Student: The target is the ferredoxin subunit of bacterial benzene 1,2-dioxygenase: MAERWIAVASPRDIPPGTARVVQAGGRSLAVCNVDGQFFAVQNLCTHDGGPLGEGVLFGYAIECPRHGARFDVRTGAVLALPAVRPIQTFKTRIQGDKIEVALPD

The starting nanobody, numbered sequentially, is: EVQLVESGGGVVQPGGSLRLSCAASGFLFRKSDMAWYRQAAGIERELIASILDDGETYYVDSVKGRFTISRDNSENTMYLQMNSLRAEDTGLYYCARADARNPREIYWGQGTLVTVSS

This is the structural model for those sequences.
């Protein structure tokens, strides 16, 4: 499948242990910094559409601020109710001073 | 009153199998999504498998391919078939549901102990 890489932030804009909402390719994404590694996930909790990127990051788990559903930012897997469906994840890379996210064409 | 009652835990050798049951009452089971969690000593409970009211299932990677979650709506019962058990699967296993109106409120069973040891 063809992918395109889109720059979304500088690494310094997203401190370790935090997530930042970004817009890329018509999508709202949460970009999470776990100890200097960056993970990108959809900014939409599968429970009720809550804004995941505004939630709290605990290691590799992001917690939705609405009802506390948790997801693994590496795989998208559900880690805590009330969500039961996984979230979509996206590849990331560092190119120069930018974090880039791979989105499908 | 919501009640969730787990059963089927026990002691097994590595590579063995167990089937857990969760008998549910006090809510409309057939319209509820459900999950299994496990808790190893000294760590927080972790969700390991979920099943939607329509039967769609999801698993965390550590159990995928070895565990199968299922439900029988006519018996108000959820199951977890656990195969190829490993020492790291030892722990208390809980069935759980989120309250439909207050989804931060999670209803838990008492847990059933699974011990995998040689």
């Amino acid at each position: 499948m063809a992918e395109r890489w889109i720059a979304v932030a500088s690494p310094r804009d997203i401190p370790p242990g935090t997530a930042r909402v970004v817009q890329a390719g018509g999508r709202s994404l949460a970009v999470c910094n776990v100890d200097g590694q960056f993970f990108a996930v959809q900014n939409l909790c599968t429970h009720d559409g809550g804004p995941l990127g505004e939630g709290v990051l605990f290691g590799y788990a992001i917690e939705c601020p609405r009802h506390g559903a948790r997801f693994d930012v590496r795989t998208g897997a559900v880690l805590a109710l009330p969500a039961v469906r996984p979230i979509q994840t996206f590849k990331t890379r560092i190119q120069g001073d930018k974090i880039e996210v791979a989105l499908p064409d | 009153e919501v009640q969730l009652v787990e059963s089927g835990g026990g002691v097994v050798q590595p590579g063995g199998s167990l089937r857990l049951s969760c008998a549910a009452s006090g809510f409309l089971f057939r319209k509820s999504d459900m999950a299994w969690y496990r808790q190893a000593a000294g760590i927080e409970r972790e969700l390991i498998a979920s099943i939607l009211d329509d039967g769609e299932t999801y698993y965390v990677d550590s159990v995928k391919g070895r565990f199968t979650i299922s439900r029988d709506n006519s018996e108000n019962t959820m199951y977890l078939q656990m195969n190829s058990l490993r020492a790291e699967d030892t722990g208390l296993y809980y069935c759980a549901r989120a309250d439909a109106r207050n989804p931060r409120e999670i209803y838990w069973g008492q847990g059933t102990l699974v011990t995998v040891s040689s």

Tutor: Every structure and outcome here is a computed prediction, with no binding measurements behind it.

Student: What does the first step, K31N+A100P, do to the nanobody?

Tutor: It ranks higher and becomes the working design. Neither position 31 in CDR1 nor 100 in CDR3 makes a lasting target contact, before or after, so contacts don't explain the gain. Proline may stiffen CDR3, but either substitution could be responsible.

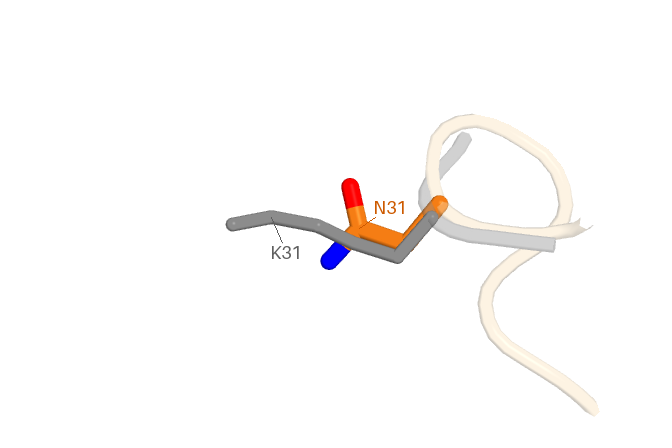
K31N, with the old side chain gray and the new one orange; target residues, blue in close-ups, are too distant to appear here. These views use one predicted model apiece and draw its polar contacts as dashes; the text counts only contacts that most of the models share.

Student: What about S50R+R104T?

Tutor: The predicted effect is strongly negative. In the working design, S50 in CDR2 lies against target V84 and hydrogen-bonds to its backbone. R104 in CDR3 bonds to the backbone of target P65 and R66 and rests on H67. The variant has no reliable placement. Arginine may crowd the first site, or threonine may fall short of the second.

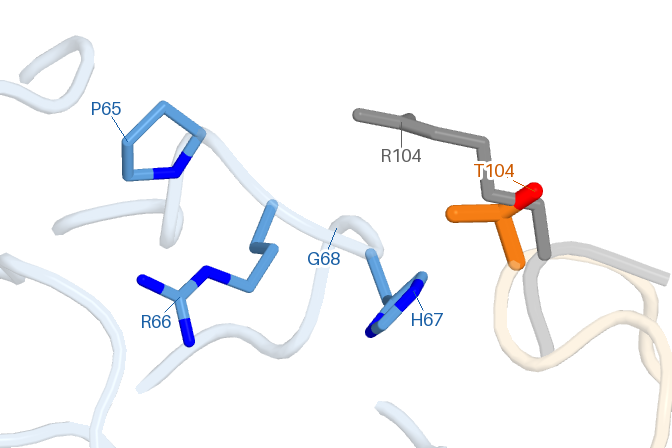
R104T laid onto the earlier pose, beside target P65, R66 and H67.

Student: And L28T+A98S?

Tutor: That is predicted to be neutral, so the working design stays. Position 28 in CDR1 has no stable target partner either way. In CDR3, S98 meets target P82 as alanine does, suggesting room for a small hydroxyl.

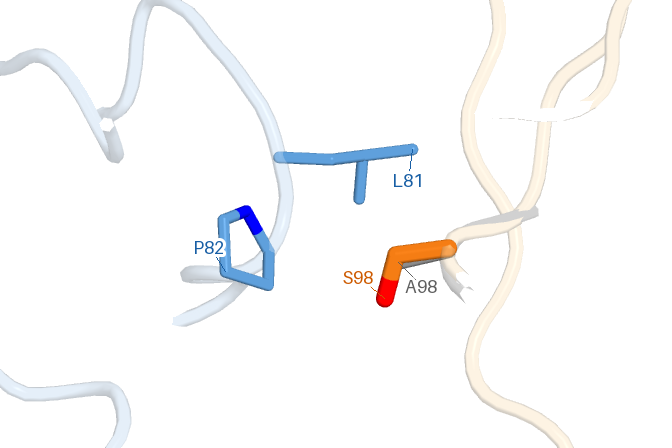
A98S beside target L81 and P82.

Student: How does A98N+I106V fare?

Tutor: It ranks lower. Both CDR3 positions keep their partners, 98 against target P82 and 106 against target L81. Asparagine may be too large or polar for the proline ring, or the shorter valine may cover the leucine less well.

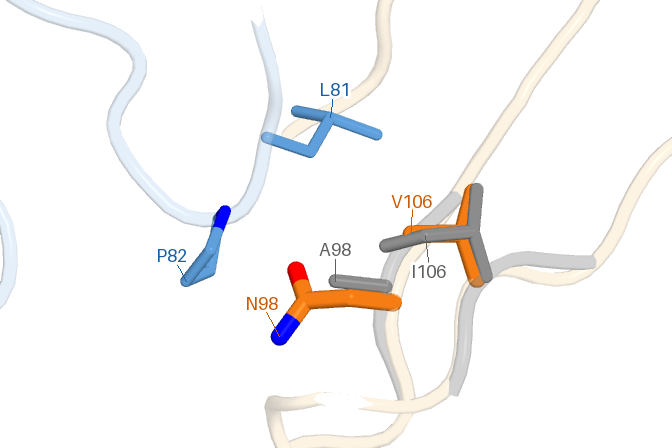
A98N+I106V with target L81 and P82.

Student: What happens with L52D?

Tutor: The ranking hardly moves, and leucine stays. This CDR2 residue trades packing against target V84 and R85 for a salt bridge to that arginine. The charge pair plausibly makes up for the lost nonpolar contact.

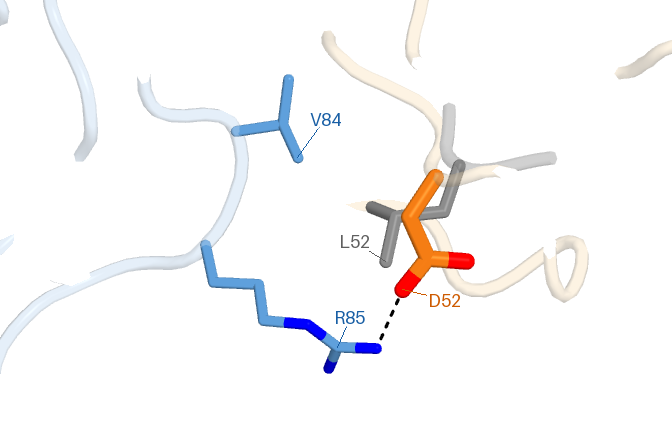
L52D near target V84 and R85.

Student: And E56T+R104Y?

Tutor: It is predicted to be highly deleterious. The pair removes the CDR2 salt bridge from E56 to target R85, along with the arginine that bonds to the target backbone. No dependable complex emerges, and the two losses can't be weighed separately.

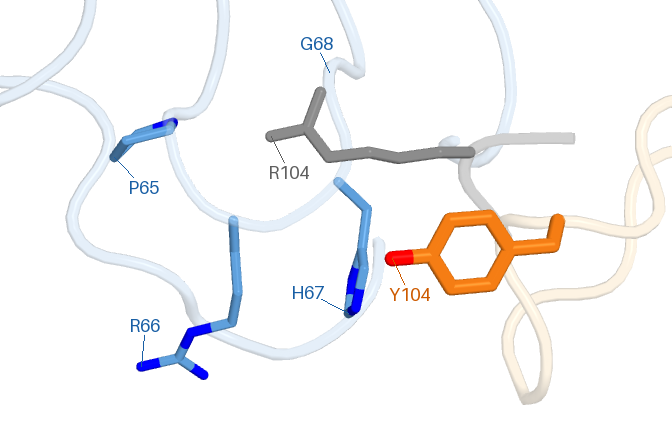
R104Y superimposed on the earlier pose, with target P65, R66 and H67.

Student: What does R97K+E105K do?

Tutor: The predicted effect is positive, and both CDR3 substitutions join the working design. Position 97 only grazes target L81 with either side chain, and 105 has no consistent contact. The loop becomes more positively charged, which might matter, but the contacts offer no explanation.

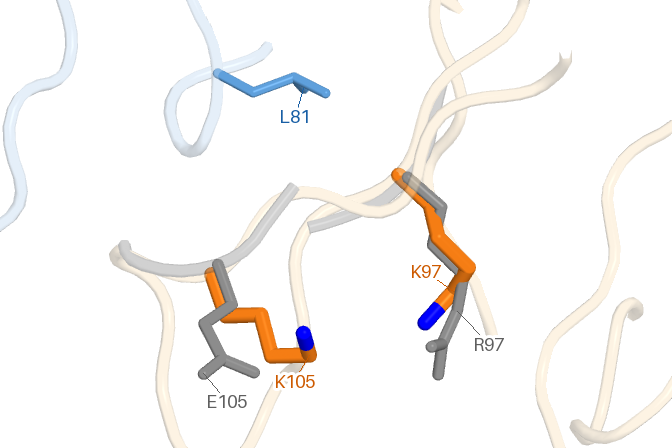
R97K+E105K with target L81.

Student: How about P103M?

Tutor: It ranks far lower. Methionine touches the same target residues as this CDR3 proline, H47, H67 and P82, so no partner is lost. Perhaps proline's compact ring fits better among those three rings, or its restricted backbone holds the loop in shape.

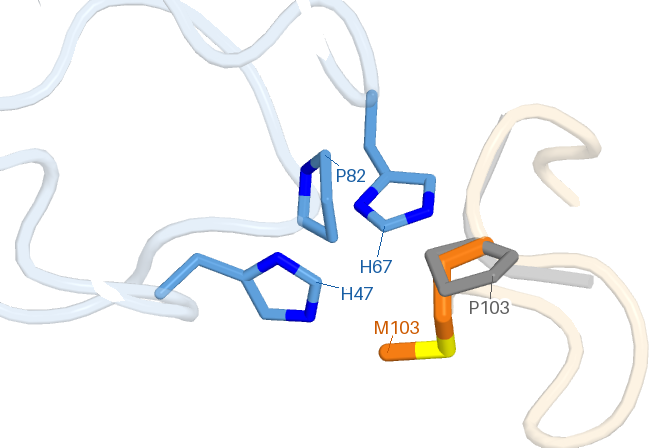
P103M among target H47, H67 and P82.

Student: What about S50M alone?

Tutor: The predicted effect is sharply negative, and the nanobody can't be placed with confidence. Methionine lacks the hydroxyl that serine offers the backbone of target V84, and it needs more space. This single substitution suggests that the site suits a small hydrogen-bonding residue.

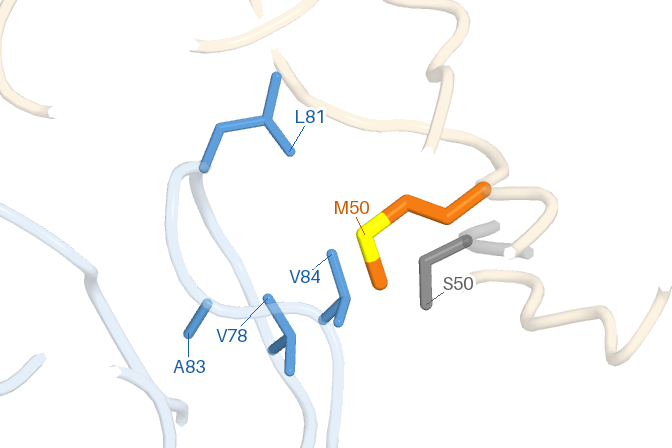
S50M with target V78, L81, A83 and V84.

Student: And S50I+R104Y?

Tutor: That pair ranks lower. I50 lies against target V78 and V84 but loses the hydrogen bond. Y104 keeps target H67 and the bond to R66, while losing the one to P65. Framework L47 also gives up its contact with target V78 and its backbone bond to target L79. The missing hydrogen bonds may outweigh the new packing, though neither substitution can be singled out.

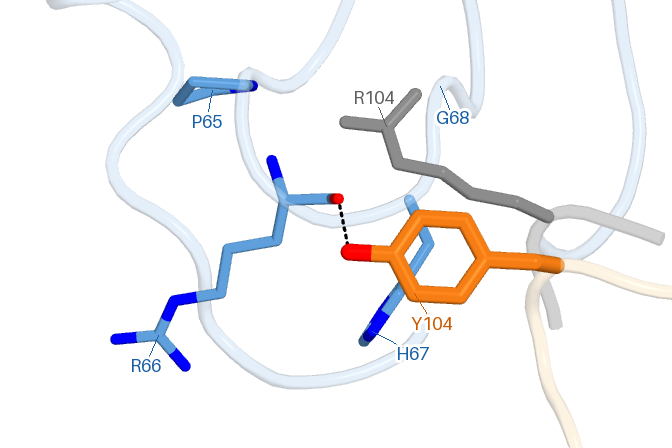
R104Y beside target P65, R66 and H67.

Student: What comes of E56D?

Tutor: It is predicted to be neutral and isn't kept. Aspartate is one methylene shorter but still forms the salt bridge to target R85, whose long, flexible side chain can presumably meet either acid.

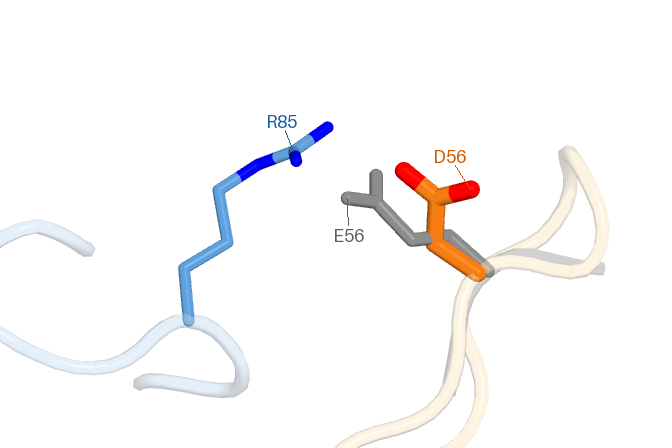
E56D with target R85.

Student: And S50K+Y58H?

Tutor: It ranks much lower, with no trustworthy pose. In the working design, Y58 in CDR2 rests against target R85 and P86 and hydrogen-bonds to that arginine. Histidine offers a smaller ring, while lysine puts a long, charged chain where serine meets target V84. Given S50M, lysine could be enough to explain the drop, but this step doesn't isolate it.

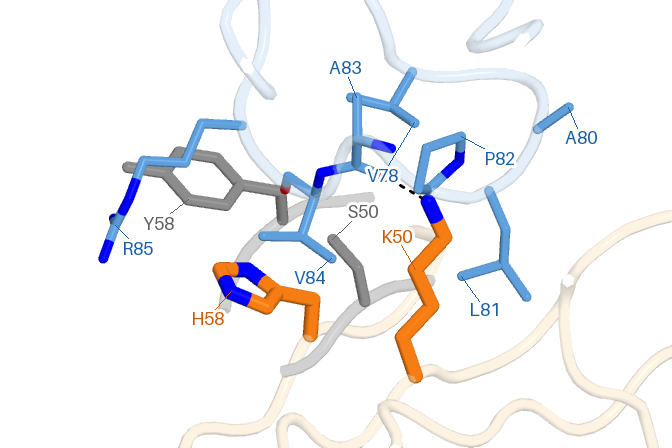
S50K+Y58H with target residues including V78, V84 and R85.

Student: What does L52P do?

Tutor: It is predicted to be beneficial and enters the working design. Proline keeps leucine's contacts with target V84 and R85, while binder D54 replaces E56 as the salt-bridge partner of R85. The framework loses the E44 salt bridge to target R70 and the L47 backbone bond to target L79. Proline may shape CDR2 well enough to outweigh those losses.

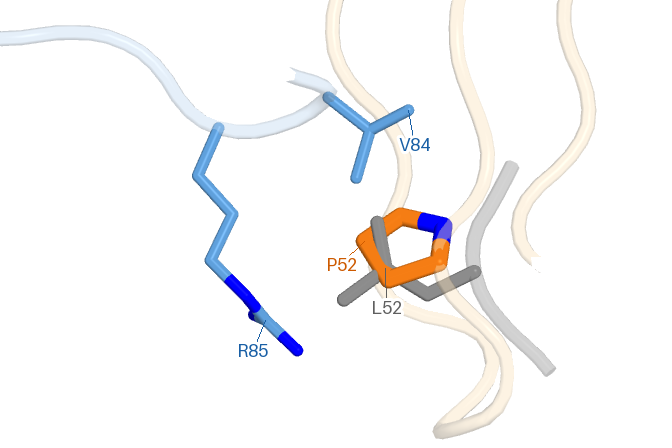
L52P beside target V84 and R85.

Student: How does E56L+A96V compare?

Tutor: Its predicted effect is negative. Position 56 now only brushes target R85, as glutamate or leucine, while V96 in CDR3 makes fuller contact with target L81 than alanine does. Removing an acid near the arginine may cost something, or valine may crowd its neighbours. Added contact alone doesn't guarantee a higher rank.

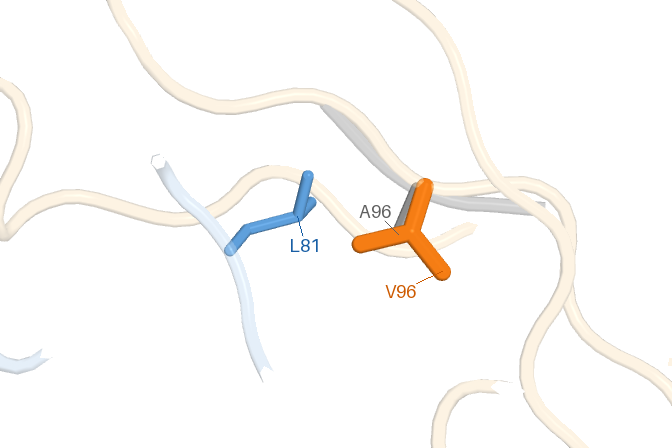
A96V next to target L81.

Student: And P52F?

Tutor: That ranks far lower. Phenylalanine still touches target V84 and R85, but the salt bridge to R85 passes from binder D54 back to E56. Binder Y58 stops packing against R85 and engages target V78, and binder L47 loses target L79. Since leucine, aspartate and proline are all accommodated here, the bulky aromatic ring probably displaces its neighbours.

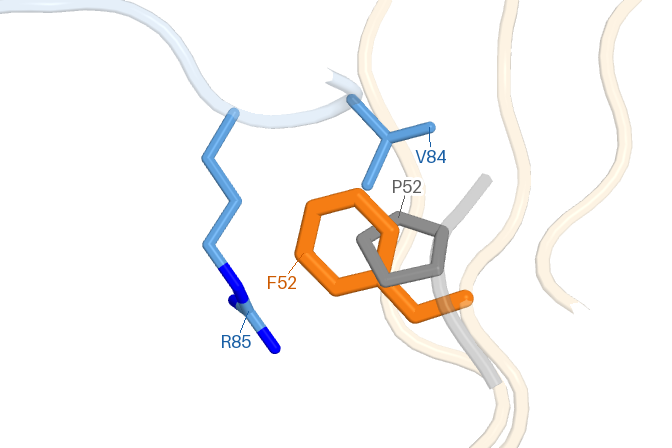
P52F with target V84 and R85.

Student: What about A98H+R104G?

Tutor: The pair is predicted to be strongly deleterious, leaving the binding mode uncertain. Histidine puts a ring where alanine's methyl meets target P82. Glycine has no side chain to reach target P65, R66 and H67, and it may also loosen CDR3. Either could contribute.

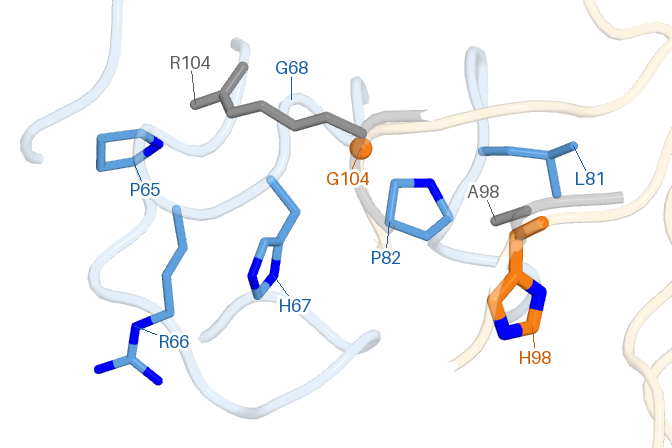
A98H+R104G laid onto the earlier pose, with target P65, R66, H67 and P82.

Student: And K97R+A98H?

Tutor: It ranks lower. R97 skims target L81 as lysine does, and H98 still meets target P82, so the contacts reveal little. Crowding at 98 would fit the serine and asparagine variants, but K97R also undoes half of an earlier favorable pair.

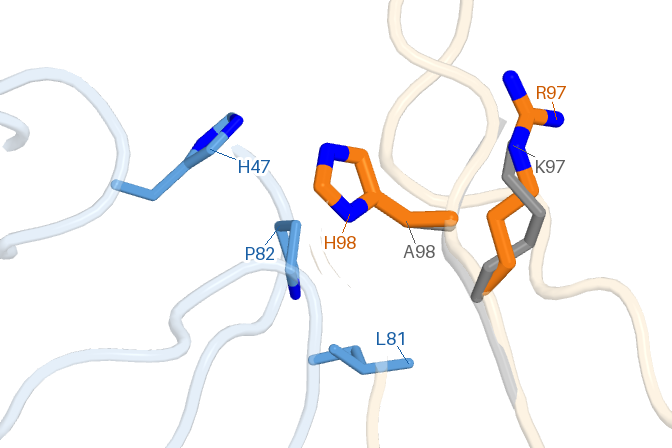
K97R+A98H near target H47, L81 and P82.

Student: What does L28T do by itself?

Tutor: The rank is essentially unchanged, so leucine remains. Neither side chain holds a contact with the target, which may be why this CDR1 position accepts both a hydrophobic residue and a smaller polar one.

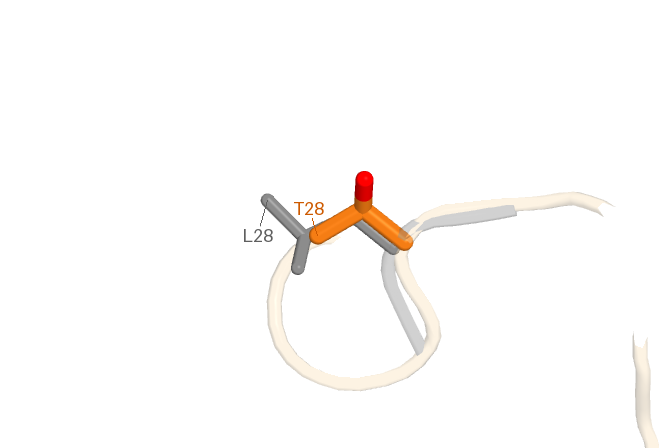
L28T, with no target residue near enough to draw.

Student: And Y58L+I106F?

Tutor: The predicted effect is large and negative, with no convincing arrangement of the complex. Leucine removes the flat ring lying on target R85 and P86, and phenylalanine adds bulk where isoleucine meets target L81. Both newcomers are hydrophobic, so shape may be the problem at either site.

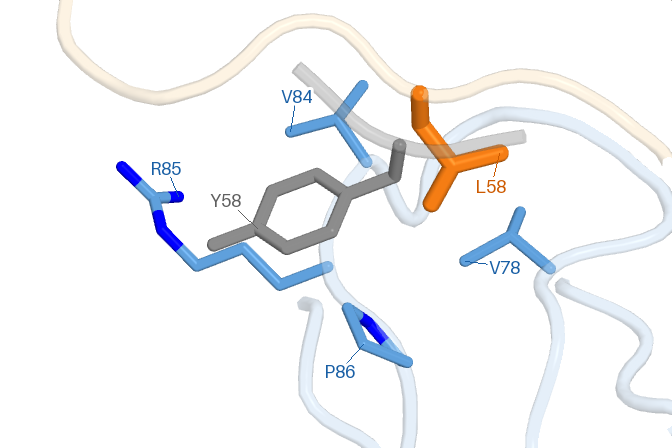
Y58L with target V78, V84, R85 and P86.

Student: Which design ranks highest overall?

Tutor: The one carrying K31N+L52P+R97K+A100P+E105K, which ranks far above the start and has a confidently predicted interface: EVQLVESGGGVVQPGGSLRLSCAASGFLFRNSDMAWYRQAAGIERELIASIPDDGETYYVDSVKGRFTISRDNSENTMYLQMNSLRAEDTGLYYCAKADPRNPRKIYWGQGTLVTVSS

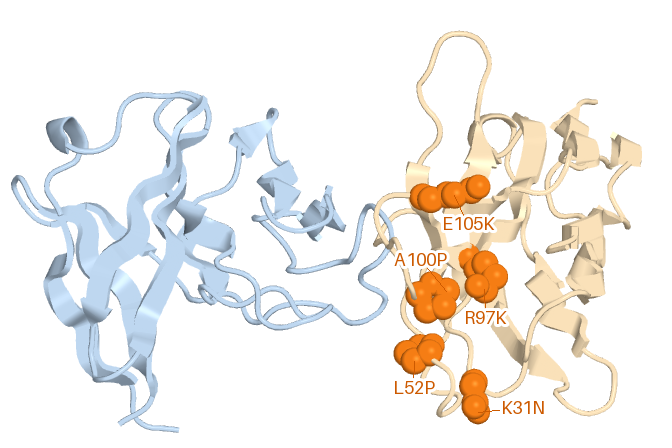
The final complex, with the target pale blue, the binder pale orange and the substituted side chains as orange spheres.

Student: So what does this target want from a binder?

Tutor: The predictions favor close nonpolar packing along the target loop from V78 to P86. Binder L47 covers target V78, L79 and A80, while binder A35, Y37 and I106 surround target L81, with Y37 also bonding to its backbone. Binder D33 and S50 meet target V84, and position 50 appears to need a small hydrogen-bonding side chain. Around target R85, the favored binder residues are proline at 52, a nearby acid such as D54, and tyrosine at 58.

In CDR3, the predictions favor a small residue at 98 against target P82, proline at 103 against target H47, H67 and P82, and arginine at 104 reaching the target backbone. The evidence for 58, 98, 104 and 106 comes only from paired substitutions, as does the benefit of K31N+A100P and R97K+E105K, which add no contacts.

They most clearly disfavor methionine at 50 or 103 and phenylalanine at 52. Every variant that enlarges binder S50 or replaces R104 also ranks lower, so both are best left in place.